User: The target is the KTSC domain-containing protein from Chlamydiales bacterium 38-26: MENRKSITCGIGFADSEALSFKSDKDTVTVYLQAWNGVILKIEFIDYLCFFNLNTQYISDLCENSTGDLLQKVLDRHYQEIPFDHGYKLYQFIDISDDPVTEIVCKNLLITDVKDYP

The starting antibody Fv is: VH: EVQLVESGGGLVKPGGSLRLSCAASGFTISDKSMSWVRQTPEKRLEWVATIYGPKGFTYFPDSVQGRFTISRDNAKNSLYLQMNSLRAEDTAVYYCARQIVSLTEPKFASWGQGTTVTVSS VL: DIVMTQTPLSLSVTPGQPASISCKSSQSLVDYQGRNYLNWYLQKPGQSPQLLIYLNTNRASGVPDRFSGSGSGTDFTLKISRVEAEDVGVYYCLQTMEPPHTFGGGTKVEIK

The two are predicted to dock like this:
């Protein structure tokens, strides 16, 4: 909570509906329909961990530089964790302010798409 | 090409009502985000209302919330602004605009020529 | 609400000389990917506003390259490298970061 920082992208995540959470070996892709009808495509490339409760409604998307899941994933990934490893815990937050989807990744890309695939 | 033509402006007393119309040509408004933006006598621009996408979700700033409503008539390819409980500060030129709601190219793209609303006793 | 403050209120410019308009926001307009949600509009005398610049640095179609936007976060500048007679009008910045979308107070540019 204290290190949790909302991701800004020019369209707020409040009142968003999750359309899908998809993953393959290299990428997690999330499609959200924002409050204003825009469909957001959110990609996490080269992720280390993907935890998903498959929740329908999302109130926020945050990054966090600390957390038990992040630490556990880093301990598994590295023999000695670099000071500047660059990984963060990305969290999709529900209306109860709880993280319901979590991805360990260095970065994410947010774009909009005309139609949901 | 794209054209927007506003109408329905006029003189109205405080507390009165007025309905503005915006006829669109060159595109279909039914699935587009459309906005009203007003310009006060002091030349300040103020966003007034938006209707978003095909689902028609609407948004208003606090200054007009509860007094104004926005709607579309797909058969006439027209946008409307119903203004109730009008106040002197609502005096302005009202523009109809196509709003592009996008991460990569957000804008009020096409604007009409405006219609003047004067609210005075 | 995000407050947009433009300076100066007016400019009187000799033809062929540069002009610079400042726009400051009360909150950051940059997203995590580095996009600045700031547009510039020109309203020529007797006309409706027309888009000049979107996302701070992108010229709209048909806008001459003498117009450029710069800055980031909360401080933005529109520059006109050589002002021409057709550039006369009122310039507005607009934040598109979050509703309500808010305009600056305008800067009137005149030829002296």
């Amino acid at each position: 909570m204290e290190n949790r920082k909302s991701i800004t992208c020019g369209i707020g995540f409040a009142d968003s509906e999750a359309l899908s959470f998809k993953s393959d070996k290299d990428t997690v892709t999330v499609y959200l329909q924002a409050w204003n009808g825009v469909i957001l495509k959110i990609e996490f490339i080269d992720y280390l961990c993907f935890f998903n409760l498959n929740t329908q409604y999302i109130s926020d998307l945050c990054e966090n530089s600390t957390g038990d899941l992040l630490q556990k994933v880093l301990d598994r990934h590295y023999q000695e964790i670099p000071f500047d490893h660059g990984y963060k815990l990305y969290q999709f937050i529900d209306i109860s302010d709880d993280p319901v989807t979590e991805i360990v990744c260095k970065n994410l890309l947010i774009t909009d798409v005309k139609d949901y695939p | 090409e794209v054209q927007l033509v506003e109408s329905g402006g006029g003189l109205v007393k405080p507390g009165g009502s007025l309905r503005l119309s915006c006829a669109a040509s060159g595109f279909t408004i039914s699935d587009k985000s459309m906005s009203w933006v007003r310009q006060t006598p002091e030349k300040r621009l103020e966003w007034v209302a938006t209707i978003y996408g095909p689902k028609g979700f609407t948004y208003f700033p606090d200054s007009v919330q509860g007094r104004f409503t926005i709607s579309r008539d797909n058969a006439k390819n027209s946008l409307y602004l119903q203004m109730n409980s009008l106040r002197a500060e609502d005096t302005a030129v009202y523009y109809c605009a196509r709003q592009i709601v996008s991460l990569t190219e957000p804008k009020f793209a096409s604007w009409g020529q405006g219609t003047t609303v004067t609210v005075s006793s | 609400d995000i407050v947009m403050t433009q300076t100066p209120l007016s400019l009187s410019v000799t033809p062929g000389q540069p002009a610079s308009i400042s726009c400051k926001s009360s909150q950051s307009l940059v997203d995590y990917q580095g996009r600045n949600y700031l547009n510039w509009y020109l309203q020529k005398p007797g006309q409706s506003p027309q888009l000049l610049i979107y996302l701070n640095t992108n010229r709209a179609s048909g806008v001459p390259d003498r117009f450029s936007g710069s800055g980031s976060g909360t401080d933005f500048t529109l520059k006109i490298s050589r002002v021409e007679a057709e550039d006369v009008g009122v310039y507005y910045c607009l934040q598109t970061m979050e509703p309500p979308h808010t305009f600056g107070g305008g800067t009137k540019v005149e030829i002296k």

Where do they meet?

Expert: The heavy chain's CDR-H2 covers the target's Trp35–Asn36 loop, while CDR-H3 reaches Leu40 and the Ile110–Asp112 strand. The light chain's CDR-L1 follows the target's Ile7–Gly10 loop. All structures and outcomes here are computed predictions, untested by experiment.

Numbering is sequential along each chain. Antibody residues are marked heavy or light, and unmarked residues belong to the target.

User: What happens with heavy Pro54Asp + heavy Ala109Glu + light Gln33Phe?

Expert: This design far outperforms the start in silico and becomes the running best. Light Gln33 touched Leu109 and hydrogen-bonded to the Ile110 backbone; the phenylalanine instead lies against Cys9, Leu108 and Ile110, a hydrophobic patch suited to a ring. Light Tyr32 also trades its hydrogen bond to Leu108 for one to Glu63. Neither heavy position makes steady contact before or after, but no mutation can be credited alone.

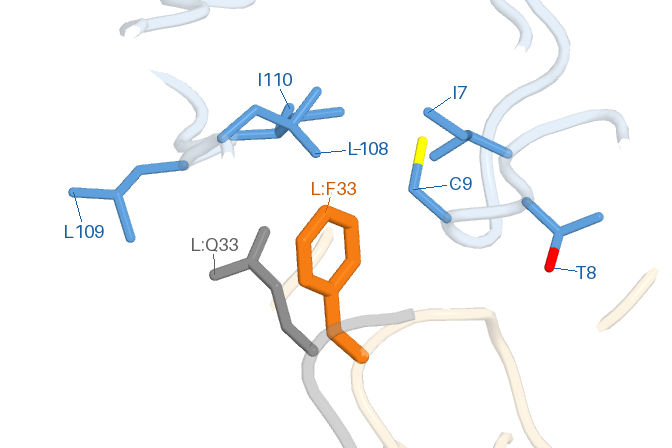
Light Gln33Phe near Cys9, Leu108 and Ile110, with the old side chain gray, the new one orange and target residues blue. Each close-up shows one of several predicted models, with close polar atoms joined by dashes; only those that persist from model to model count as bonds in the text.

User: What about heavy Gly53Asn?

Expert: It gives a predicted gain and is carried forward. The glycine in CDR-H2 had no steady contact, whereas the asparagine grazes Asn36 and Gly37, and heavy Phe57 now reaches Gln33. The added side chain may help settle the loop.

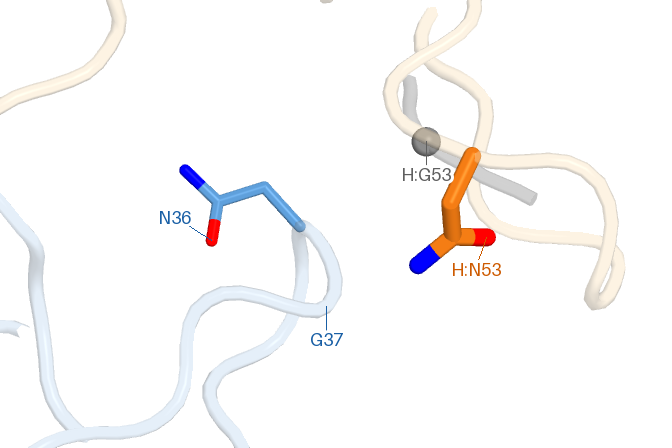
Heavy Gly53Asn beside Asn36 and Gly37.

User: And heavy Leu103Tyr?

Expert: The predicted loss is large. This CDR-H3 leucine nestles among Cys9, Ile11, Leu40, Ile110, Thr111 and Asp112. Tyrosine keeps the backbone hydrogen bond to Asp112 and still touches Cys9 and Ile110, but loses the rest. A long, flat ring probably fits this largely hydrophobic pocket poorly.

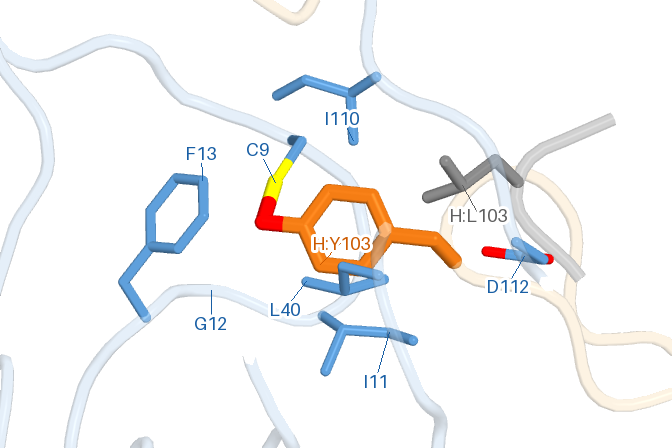
Heavy Leu103Tyr among Cys9, Ile11, Leu40 and Ile110.

User: How does heavy Tyr52Ser fare?

Expert: It is inferior to the running best by the score. The CDR-H2 tyrosine rests against Trp35 and Asn36, while serine only brushes Asn36. Heavy Tyr59 picks up Asn36, but heavy Phe57 loses Trp35, suggesting a loosened aromatic cluster around the tryptophan.

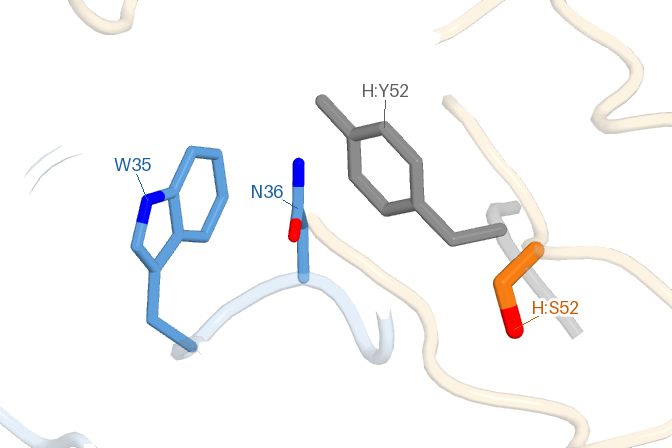
Heavy Tyr52Ser with Trp35 and Asn36.

User: What comes of heavy Phe57Trp + heavy Leu103Ala + light Tyr32Leu?

Expert: The design underperforms badly in silico and cannot be placed reliably on the target. Heavy Phe57 covered Gln33 and Trp35–Gly37, heavy Leu103 filled its pocket, and light Tyr32 bonded to Thr8 and Glu63. Alanine probably leaves a cavity, but the blame cannot be apportioned.

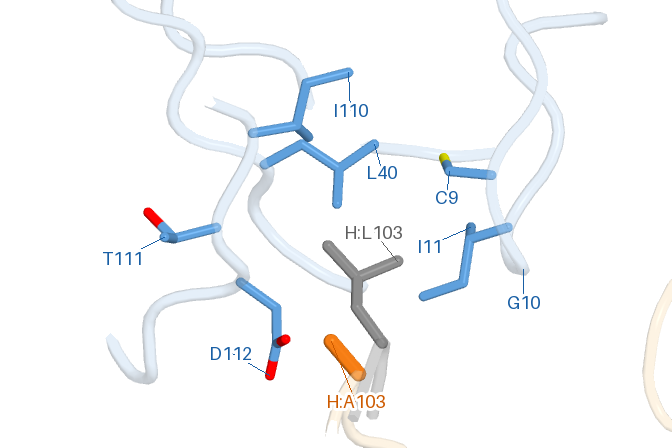
Heavy Leu103Ala, overlaid on the earlier pose, near Ile11, Leu40 and Ile110.

User: What does light Tyr37His do?

Expert: It is superior by the score, making this the running best. The CDR-L1 tyrosine touched Cys9 and Gly10; histidine keeps only Gly10. However, light Arg35 gains a hydrogen bond to the Cys9 backbone, and light Phe33 gains contact with Ile7 and Cys9. The smaller ring may let its neighbors sit closer.

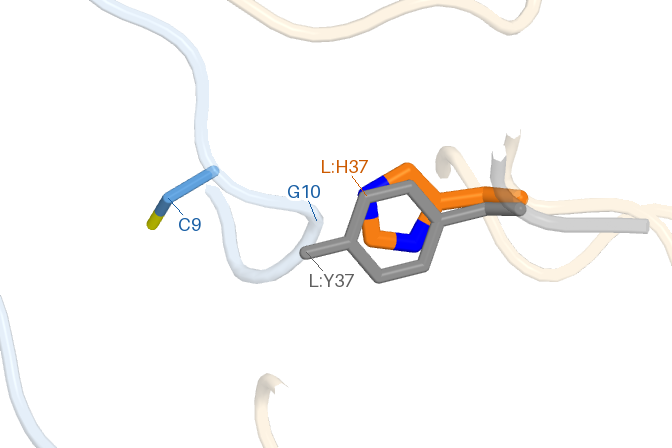
Light Tyr37His beside Cys9 and Gly10.

User: And heavy Tyr52Lys?

Expert: A large predicted loss follows, with no dependable binding pose. A flexible, charged lysine presumably cannot replace the broad face that tyrosine offers Trp35 and Asn36.

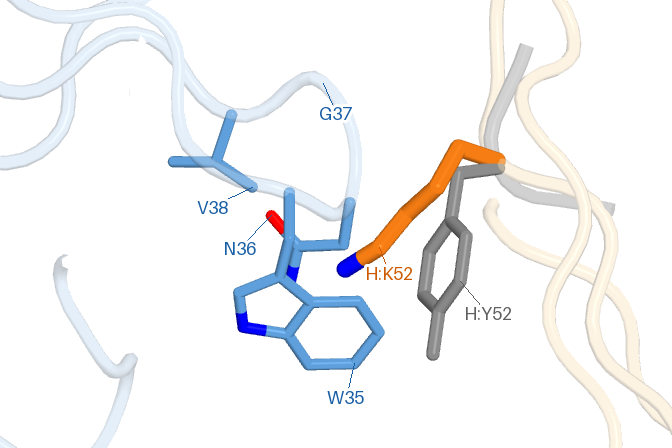
Heavy Tyr52Lys, overlaid on the earlier pose, near Trp35 and Asn36.

User: How about heavy Tyr59His?

Expert: It is far inferior by the score. Histidine at this CDR-H2 position still touches Trp35, as tyrosine did, while light His37 loses Gly10. These contacts do not explain so large a drop.

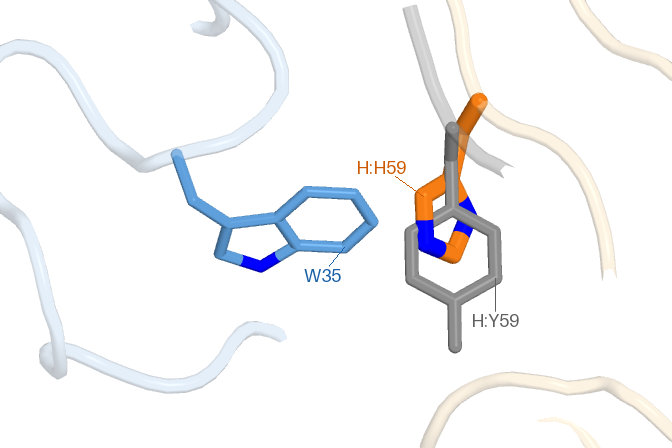
Heavy Tyr59His next to Trp35.

User: What is the result of light Tyr32Lys?

Expert: It underperforms by a wide margin in silico, and its placement is uncertain. The CDR-L1 tyrosine contacts Ile7, Thr8 and Leu108 and hydrogen-bonds to Glu63. Lysine could in principle pair with that glutamate, but charge apparently cannot substitute for the ring.

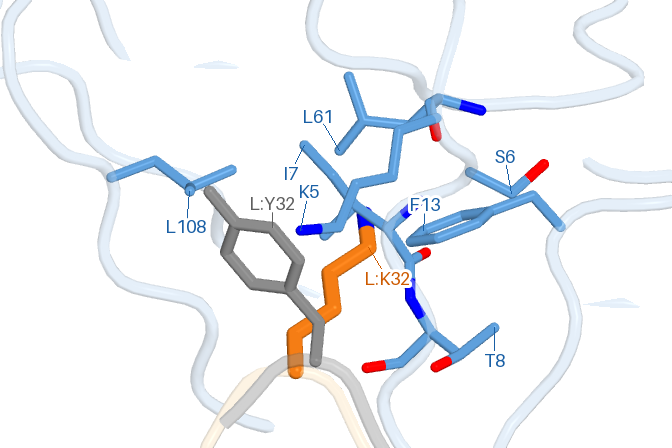
Light Tyr32Lys, overlaid on the earlier pose, near Ile7, Thr8 and Leu108.

User: And heavy Phe57His?

Expert: That is a predicted loss. The phenylalanine spans Gln33, Trp35, Asn36 and Gly37, while histidine merely skims Trp35. Heavy Asp54 gains contact with Gly37, but the smaller, more polar ring seems to cover this loop less well.

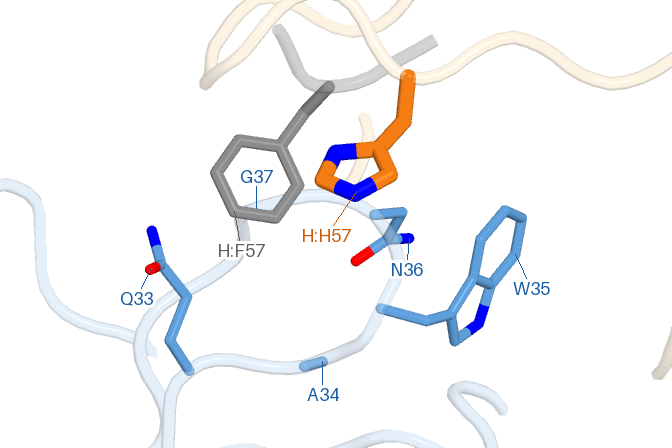
Heavy Phe57His with Gln33, Trp35, Asn36 and Gly37.

User: What about light His37Asn?

Expert: By the score it is far inferior, and no trustworthy pose emerges. Both histidine and the earlier tyrosine lie against Gly10. Glycine leaves the backbone exposed, which may favor a flat ring over a short amide.

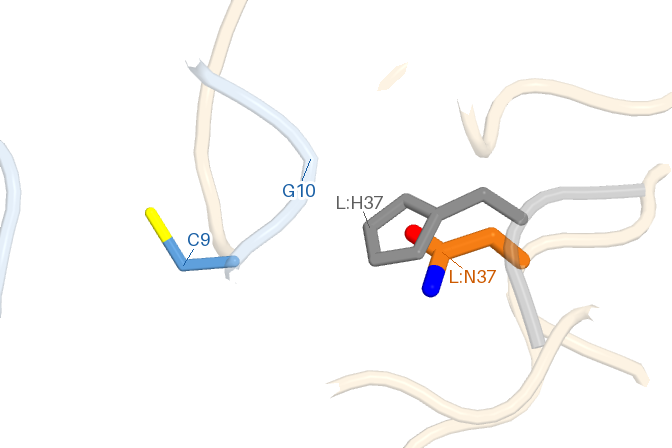
Light His37Asn near Cys9 and Gly10.

User: How does heavy Phe57Trp + heavy Leu103Met + light Tyr32Met do?

Expert: It shows a large predicted loss and an unresolved binding mode. Methionine is hydrophobic, but lacks the branching of heavy Leu103 and the ring and hydroxyl of light Tyr32. Tryptophan might also crowd the Trp35 loop. The individual effects cannot be separated.

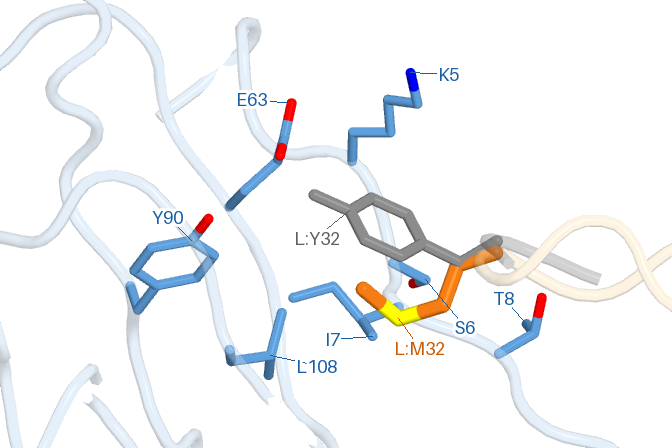
Light Tyr32Met, overlaid on the earlier pose, near Ile7, Thr8, Glu63 and Leu108.

User: And heavy Tyr52Glu + heavy Leu103Val + light Arg35Asn?

Expert: This design underperforms heavily in silico, with no reliable geometry to inspect. It removes a ring beside Trp35, shortens the pocket-filling side chain and replaces the arginine bonded to the Cys9 backbone. Any of these could contribute.

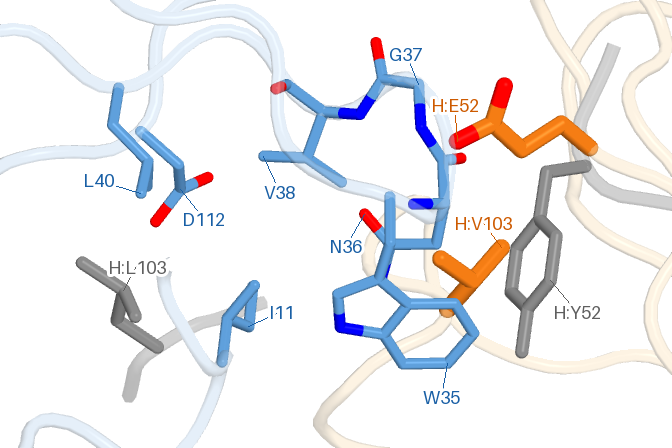
Heavy Leu103Val and heavy Tyr52Glu, overlaid on the earlier pose, with Ile11, Trp35, Asn36 and Leu40.

User: What happens with heavy Tyr59Gln + heavy Ser102Asn + light Phe33His?

Expert: The predicted loss is large, and the complex is poorly defined. Heavy Tyr59 touched Trp35, heavy Ser102 grazed Asp112, and light Phe33 covered Ile7, Cys9, Leu108 and Ile110. More polar groups may suit the hydrophobic surfaces poorly, though no mutation is isolated.

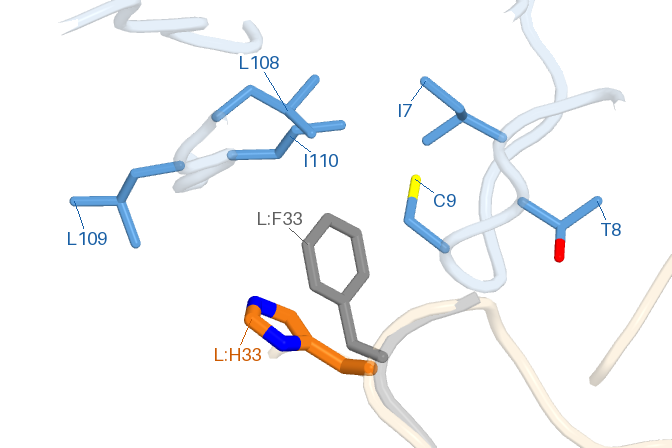
Light Phe33His, overlaid on the earlier pose, near Ile7, Cys9, Leu108 and Ile110.

User: What about light Tyr32Phe?

Expert: It underperforms the running best in silico. Phenylalanine still touches Ile7, Thr8 and Glu63 and keeps the backbone hydrogen bonds to Thr8, but the Glu63 hydrogen bond and Leu108 contact disappear. Since lysine fares worse, both ring and hydroxyl appear to contribute.

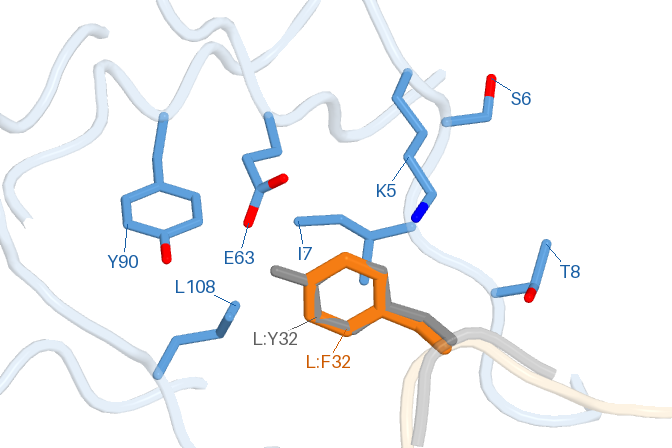
Light Tyr32Phe with Ile7, Thr8, Glu63 and Leu108.

User: And heavy Leu103Ser?

Expert: It is far inferior by the score. Serine keeps the backbone hydrogen bond to Asp112 and adds a side-chain bond there, as does heavy Ser102, but all the leucine's packing is lost. Polar bonds apparently cannot compensate for an empty pocket.

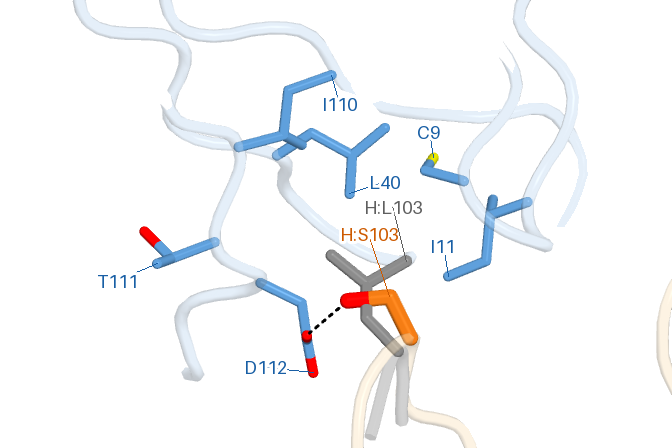
Heavy Leu103Ser among Ile11, Leu40, Ile110 and Asp112.

User: What does heavy Ser102Val do?

Expert: It brings a large predicted loss. Either residue only grazes Asp112, but with valine the neighboring heavy Leu103 loses Cys9, Ile11 and Leu40, while heavy Thr104 bonds to the Cys9 backbone. The branched side chain may reshape CDR-H3 and partly unseat the leucine.

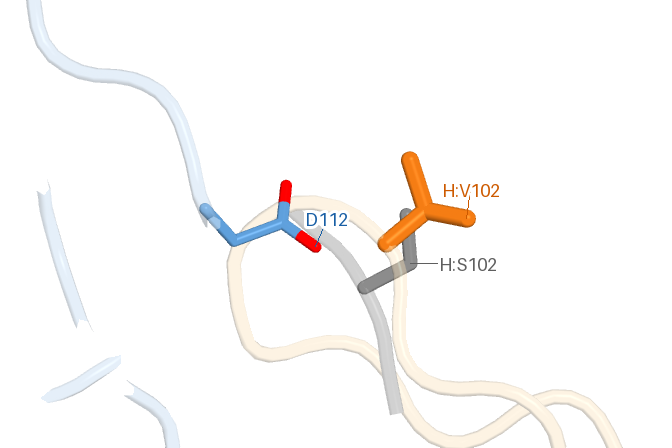
Heavy Ser102Val beside Asp112.

User: Which design is best overall?

Expert: The one carrying heavy Gly53Asn + heavy Pro54Asp + heavy Ala109Glu + light Gln33Phe + light Tyr37His. It far outperforms the start in silico, with a confidently modelled interface.

Its sequence is: VH: EVQLVESGGGLVKPGGSLRLSCAASGFTISDKSMSWVRQTPEKRLEWVATIYNDKGFTYFPDSVQGRFTISRDNAKNSLYLQMNSLRAEDTAVYYCARQIVSLTEPKFESWGQGTTVTVSS VL: DIVMTQTPLSLSVTPGQPASISCKSSQSLVDYFGRNHLNWYLQKPGQSPQLLIYLNTNRASGVPDRFSGSGSGTDFTLKISRVEAEDVGVYYCLQTMEPPHTFGGGTKVEIK

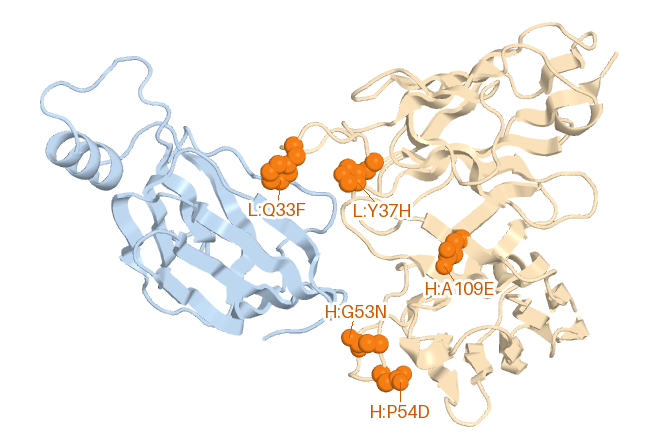
The whole final complex, with the target pale blue, the antibody pale orange and side chains that differ from the start as orange spheres.

User: What does this target want from a binder?

Expert: The predictions favor leucine at heavy 103, filling the pocket by Ile11, Leu40 and Ile110, with a small serine at heavy 102. Around Trp35, they favor the aromatic rings of heavy Tyr52, Phe57 and Tyr59, with asparagine over glycine at heavy 53.

Along the Ile7–Gly10 loop, they favor light Tyr32, whose hydroxyl reaches Glu63, and the compact ring of light His37. The best design also has light Phe33 on the hydrophobic patch and light Arg35 bonded to the Cys9 backbone, though neither is varied alone.

The predictions argue against a bulky ring or small polar residue in the pocket, valine just before the leucine, and smaller or charged replacements for the rings around Trp35 and at light 32.